# Interface edits in a minibinder against UPF0102 protein DEU29_10843

The target was UPF0102 protein DEU29_10843 from Idiomarinaceae.

Target sequence: MSKKAKGNRGEERAAAFLVENGLRIAARNFRIDGGEIDIVATSPAMFIFVEVKFRSEGSYIDALERISPAQTARIRFTAQHYLLQHGLNQHQLRLRFDVITITGPNADLYWLKDAF

Starting binder: PAKGQKPLTPEENKRAIEVLIRMIENGEIPVVPNLITIEPLPELSQEEIDEMRERLLKRVKEYAKQGKGIQEIIDLFTEDKLEVYFEVVARHYQ

Co-folded model of the target and the binder:
């Protein structure tokens, strides 16, 4: 299985996890020139932009500490473009930027809400 | 608690809470909520942002004293941002 196929399986697992926890998946792998968002999820009056990270080791909090300012700026930039395409008809929205990590030899999944 | 997420040990919870507190103190986690509104909300001064940080830190530390786990603390912190933000913003309209 290619590296791309393994990454897609991990993102599929993260998407399924979000649905299990009451969210709807609005988009996957949303791309513009200048950025990409792995998963866009929604609930009533909220858009949640999710970065999926894979780590060979570390705990829940190690994943939180490794959020790069440059990467978060690109995700926020990309989220603005997504909202222009899909959010223009909504008058009040909360945005949330989450991280899902899949870590360790057992591929443990951790959801870091409101991470950036 | 999220379904399908691995539970943390008590030691992992304690460490995670300590790191969260440090990250809030250092400005590494946002203390102002992300909102889009029809009428622009006032920009907060640095003093107001610092007040938000201190008030939210106080709440996180209190939740930790109550024995709450990191995942519950993050959920509460996320909602507390909204509460504290609107209290601070309300002063602009007095």
């Amino acid at each position: 299985m290619s590296k791309k196929a393994k990454g897609n399986r991990g993102e599929e697992r993260a998407a399924a996890f979000l649905v299990e926890n009451g969210l709807r998946i609005a988009a996957r792998n949303f791309r513009i020139d200048g950025g990409e968002i792995d998963i866009v999820a929604t609930s009533p009056a909220m858009f949640i932009f999710v970065e999926v990270k894979f780590r060979s080791e570390g705990s829940y909090i190690d994943a939180l500490e490794r959020i790069s300012p440059a990467q978060t700026a690109r995700i926020r930039f990309t989220a603005q473009h997504y909202l222009l395409q899909h959010g223009l008809n909504q008058h009040q929205l909360r945005l949330r930027f989450d991280v899902i990590t899949i870590t360790g030899p057992n591929a443990d999944l951790y959801w870091l809400k409101d991470a950036f | 608690p999220a379904k399908g997420q691995k539970p943390l040990t008590p030691e992992e919870n304690k460490r995670a809470i300590e790191v969260l507190i440090r990250m809030i103190e250092n400005g590494e986690i946002p203390v102002v909520p992300n909102l889009i509104t029809i009428e622009p909300l006032p920009e907060l001064s640095q003093e107001e942002i610092d007040e938000m940080r201190e008030r939210l830190l106080k709440r996180v530390k209190e939740y930790a004293k109550q024995g709450k786990g990191i995942q519950e603390i993050i959920d509460l912190f996320t909602e507390d941002k909204l509460e504290v933000y609107f209290e601070v913003v309300a002063r602009h309209y007095q």

All structures and outcomes here were computed, and no binding was measured.

## Helix 3, the N-terminal loop and the strand

Mutant 1 carried Lys81→Arg in binder helix 3, where the lysine formed a salt bridge with target Asp114. Predicted affinity stayed level with that of the starting design, which remained the current lead. Arginine kept the bridge, suggesting that either positive side chain served.

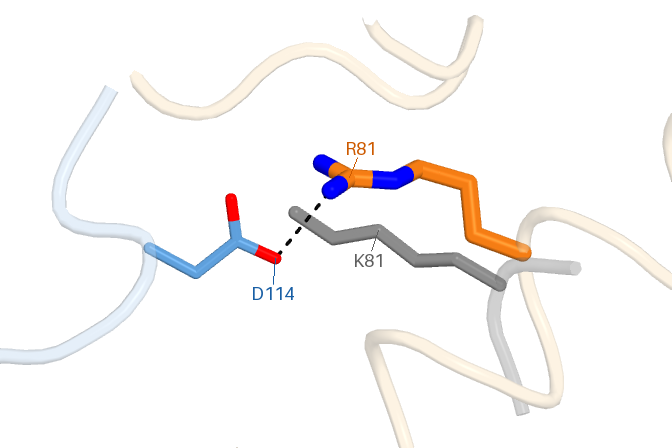
Lys81→Arg beside target Asp114, with the old side chain in gray, the new one in orange and target residues in blue. Throughout, dashed lines are the polar contacts of just the one model drawn; the text goes by what most predictions agree on, which may be fewer bonds.

Mutant 2 combined Gln5→Tyr and Asn34→Met. Loop residue Gln5 lay against target Phe17 and Tyr110 and hydrogen-bonded to the Trp111 backbone. Strand residue Asn34 paired with the backbone of target Leu95, touched Phe97 and hydrogen-bonded to Arg76. The mutant was expected to bind about as strongly as the current lead and was not kept. Tyr5 only grazed target Leu109, while Met34 lost the Arg76 bond but retained the backbone pairing, which may have mattered more.

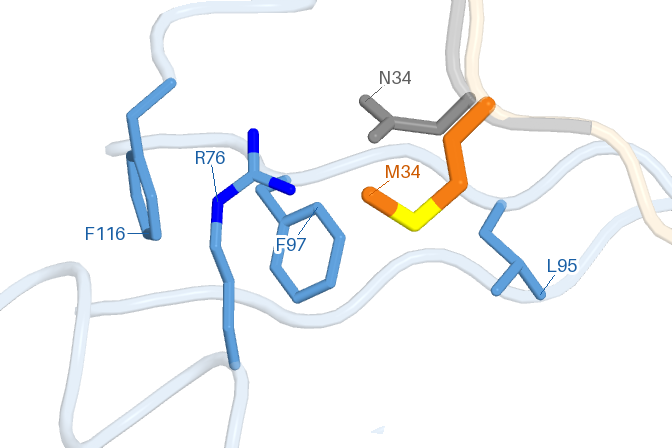
Asn34→Met with target Arg76, Leu95, Phe97 and Phe116.

Mutant 3 changed the same glutamine alone, as Gln5→Arg. The edit greatly weakened predicted binding and was dropped. No reliable pose emerged. Since tyrosine had been tolerated in mutant 2, arginine's charge may have suited this aromatic patch poorly.

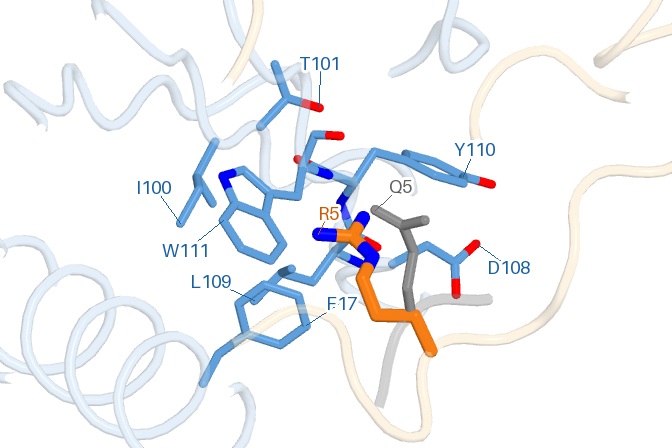
Gln5→Arg laid onto the earlier design's pose, near target Phe17, Tyr110 and Trp111.

## Helix 1 and its surroundings

Mutant 4 introduced Met23→Lys in helix 1, where methionine rested on target Leu64. Predicted affinity rose sharply, and this became the current lead. Lys23 lay against target Leu64 and Glu65 and hydrogen-bonded to the Leu64 backbone. Lysine probably preserved the nonpolar contact through its long chain while adding a donor that methionine lacked.

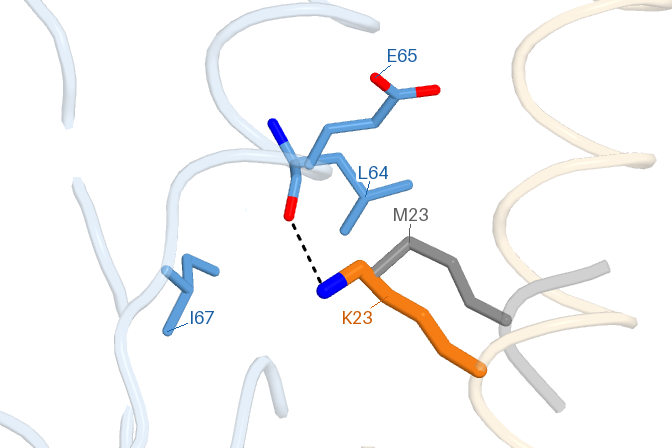
Met23→Lys with target Leu64, Glu65 and Ile67.

Mutant 5 paired Lys6→Ile with Leu35→Arg. In the current lead, Lys6 only brushed target residues Asp108 to Tyr110, and strand residue Leu35 rested on target Arg94. This mutant appeared in the model to bind far less strongly and was discarded. Ile6 touched target Asp108, but Arg35 found no stable partner, and the Lys23–Leu64 and Asn34–Leu95 binder–target hydrogen bonds disappeared. Repulsion from target Arg94 was a plausible cause, though neither edit was tested alone.

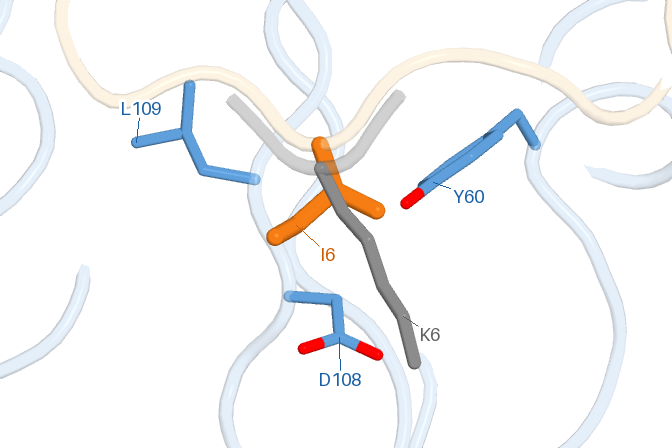
Lys6→Ile with target Tyr60, Asp108 and Leu109.

Mutant 6 carried Ile29→Lys, at a loop position that scarcely reached target Asp114 and Ala115. The edit severely weakened modelled binding and was not retained. Lys29 formed a salt bridge with target Asp114 and met Ala115 and Phe116, but the pose shifted. Binder Val19 left target Leu64 and Glu65, and Lys23 lost its hydrogen bond, so the new bridge apparently came at the expense of helix 1's seating.

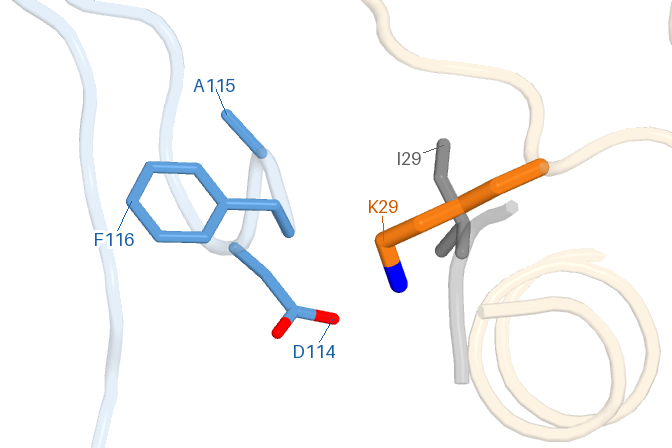
Ile29→Lys with target Asp114, Ala115 and Phe116.

Mutant 7 combined Val19→Leu and Ile36→Leu. Val19 sat against target Leu64 and Glu65, while Ile36 paired with the target Leu93 backbone and touched Leu95. Predicted affinity fell, and the current lead stood. The new leucines extended their contacts to target Ile61 and Leu93, respectively, but binder Ile70 left target Tyr60, and Lys23 left Glu65. The altered shapes may have disturbed neighbouring packing.

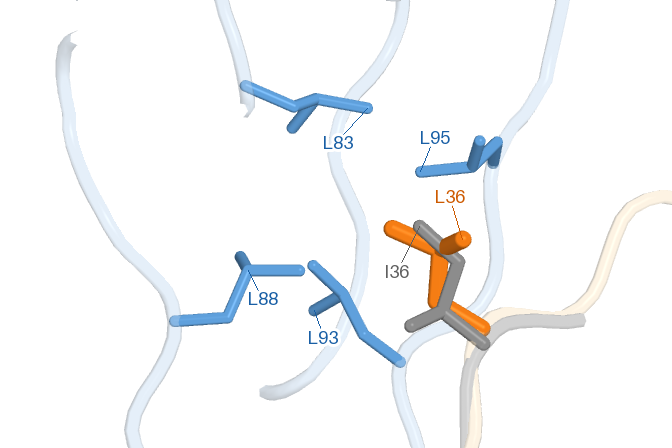
Ile36→Leu with target Leu83, Leu88, Leu93 and Leu95.

Mutant 8 paired Val19→Phe, at the same helix 1 site, with Asp75→Met, where aspartate formed a salt bridge with target Lys113. It was predicted to bind much less strongly than the current lead and was dropped. Phe19 still touched target Leu64 and Glu65, but binder Lys23 lost both, and Met75 had no lasting contact. Crowding by the ring, loss of the bridge, or both could have been responsible.

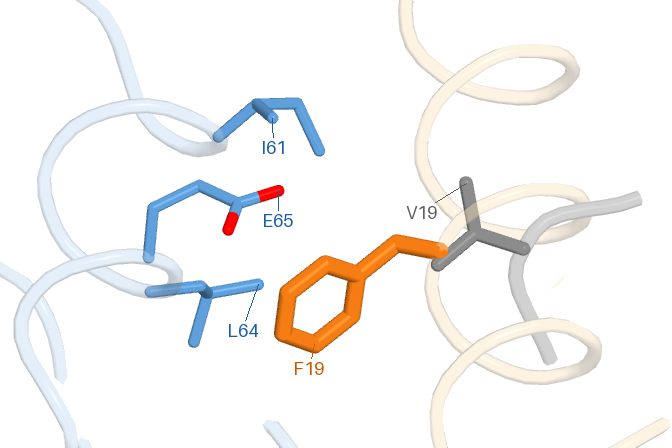
Val19→Phe with target Ile61, Leu64 and Glu65.

## The N-terminal loop and the helical faces

Mutant 9 carried Ala2→Ser, Pro7→Glu and Ala16→Gly. Ala2 touched target Phe17 and Trp111, Pro7 had no steady partner, and Ala16 lay against target Tyr60. The edits left predicted binding essentially unchanged and were not adopted. Ser2 retained only Trp111, Glu7 remained free, and Gly16 grazed target Ile61 and Leu64. The lost contacts probably contributed little.

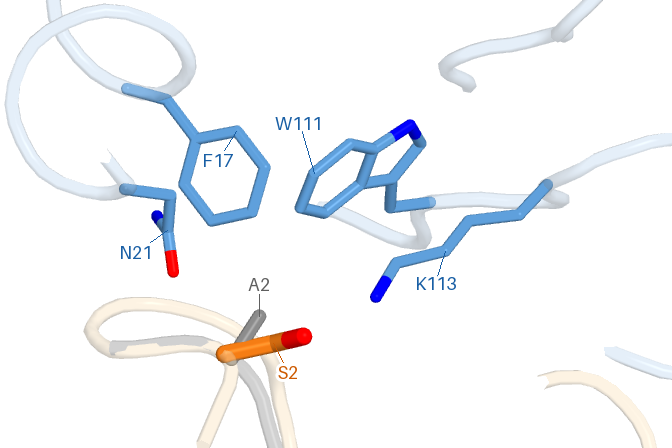
Ala2→Ser with target Phe17, Asn21, Trp111 and Lys113.

Mutant 10 combined Lys6→Arg, Ala16→Val and Lys23→Tyr, replacing residues that brushed target Asp108, touched Tyr60 and hydrogen-bonded to Leu64, respectively. Predicted affinity fell steeply, and the mutant was set aside. The model gave no dependable pose. Removal of Lys23 was a likely contributor given mutant 4, although added bulk at the other positions could also have interfered.

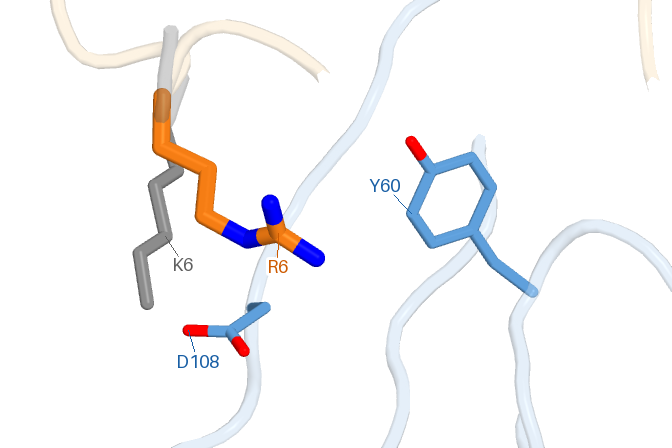
Lys6→Arg with target Tyr60 and Asp108.

Mutant 11 carried Ala2→Glu, Glu12→Arg and Glu79→Asp. Ala2 lay on target Phe17 and Trp111, Glu12 touched target Ile61, and Glu79 formed a salt bridge with target Arg94. The mutant seemed, by prediction, to bind less strongly than the current lead and was not kept. Glu2 gained a bridge to target Lys113, but Arg12 hardly reached Ile61, and Asp79, perhaps too short, lost Arg94. The cost could not be assigned to one edit.

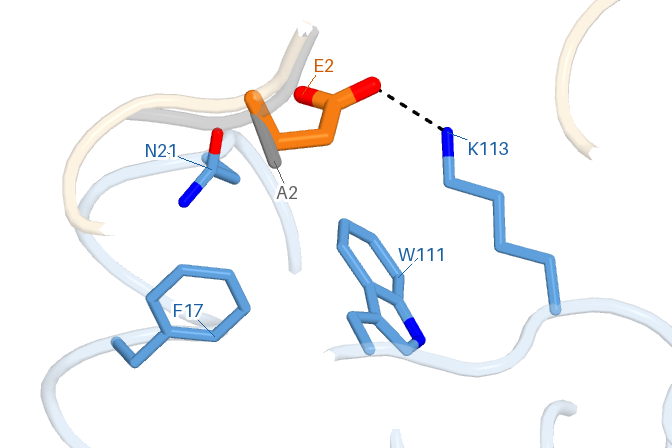
Ala2→Glu with target Phe17, Asn21, Trp111 and Lys113.

Mutant 12 paired Gln71→Tyr and Thr78→Ile in helix 3. Gln71 barely met target Tyr60, while Thr78 hydrogen-bonded to target Asp114 and, through its backbone, to Arg94. The pair strengthened predicted binding, and this became the current lead. Tyr71 packed against Tyr60. Ile78 kept the backbone bond and traded the Asp114 hydrogen bond for packing against target Lys113 and Asp114. Broader nonpolar contact probably helped, though the contribution of each edit was unresolved.

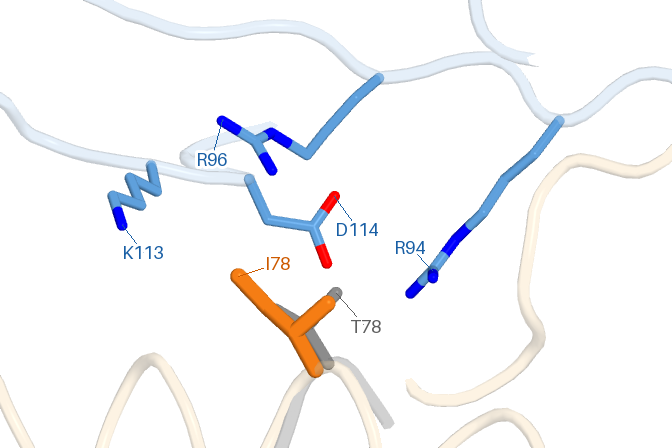
Thr78→Ile with target Arg94, Arg96, Lys113 and Asp114.

Mutant 13 tested Ala2→Ser alone, with the alanine again touching target Phe17 and Trp111. Computed affinity stayed level, so the current lead was unchanged. Serine kept only Trp111, supporting the inference that this position's contact with Phe17 was dispensable.

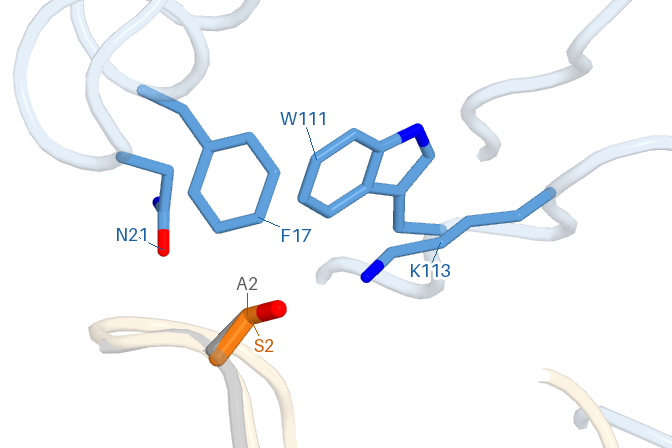
Ala2→Ser near target Phe17, Asn21, Trp111 and Lys113.

## The strand pairing and nearby positions

Mutant 14 carried Asn34→Ala. In the current lead, the asparagine touched target Leu95 and paired with its backbone. The mutant was expected to bind about as strongly and was not adopted. Alanine preserved both interactions, which apparently required little side chain.

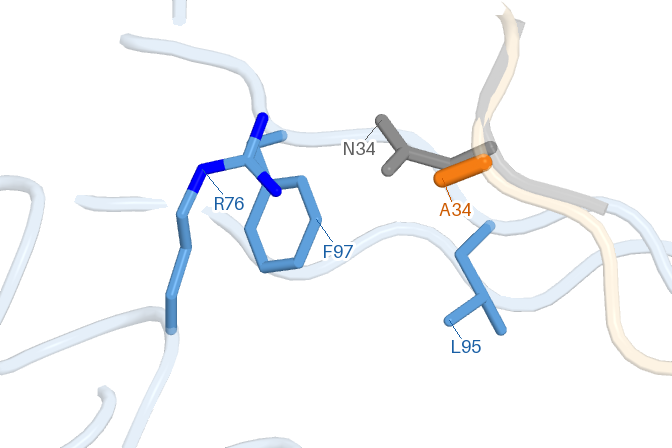
Asn34→Ala with target Arg76, Leu95 and Phe97.

Mutant 15 replaced the same asparagine through Asn34→Ser. The edit left modelled binding about the same, and the current lead stood. Serine kept the Leu95 interactions and added a hydrogen bond to target Arg76. Together with the methionine and alanine mutants, this suggested that the Arg76 bond counted for little.

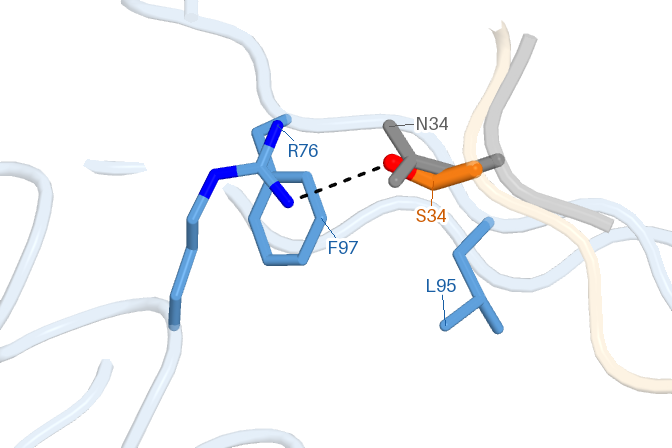
Asn34→Ser with target Arg76, Leu95 and Phe97.

Mutant 16 combined Lys14→Glu, Ile38→Asn and Ile74→Val. Lys14 had no stable target contact, Ile38 touched target His91 and paired with its backbone, and Ile74 rested on target Lys113. Predicted affinity rose, and all three edits were kept. The new residues had the same partners as the old, while a few contacts elsewhere lapsed, including binder Glu79's bridge to target Arg94. The contacts did not explain the gain.

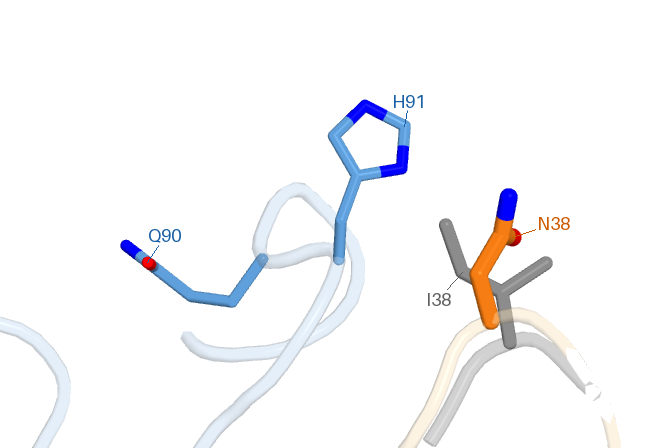
Ile38→Asn with target Gln90 and His91.

## The interface as a whole

Mutant 16 was the best design overall, with a confidently modelled interface and predicted binding far stronger than at the start. It carried Lys14→Glu, Met23→Lys, Ile38→Asn, Gln71→Tyr, Ile74→Val and Thr78→Ile.

Final binder: PAKGQKPLTPEENERAIEVLIRKIENGEIPVVPNLITNEPLPELSQEEIDEMRERLLKRVKEYAKQGKGIYEIVDLFIEDKLEVYFEVVARHYQ

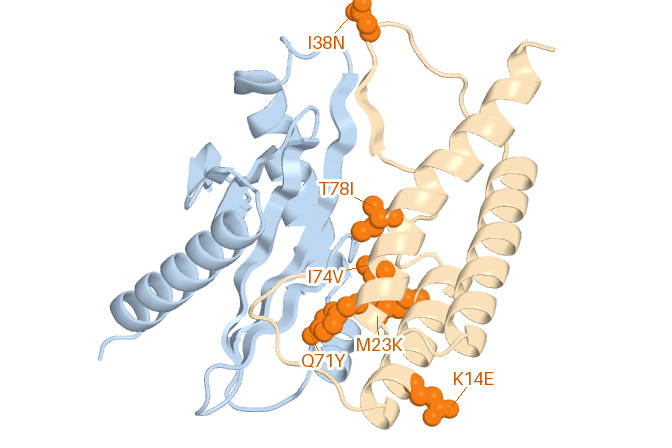
The final complex, with the target in pale blue, the binder in pale orange and side chains differing from the start as orange spheres.

The predictions favored lysine at binder position 23, donating a hydrogen bond to the target Leu64 backbone, with compact valine nearby at 19. In helix 3, they favored Tyr71 against target Tyr60 together with Ile78 against target Lys113 and Asp114. The best design also kept acidic Asp75 opposite Lys113 and a positive residue at 81 opposite Asp114. Binder positions 34, 36 and 38 paired with the backbones of target Leu95, Leu93 and His91, and position 34 accepted varied side chains. In the N-terminal loop, Gln5 held its place against target Phe17 and Trp111.

The predictions disfavored arginine at binder position 5 and lysine at 29. Larger residues at 19, arginine at 35, methionine at 75 and tyrosine at 23 also warranted caution, although each appeared only alongside other edits. New contacts did not pay off in mutants that dislodged Lys23 from target Leu64.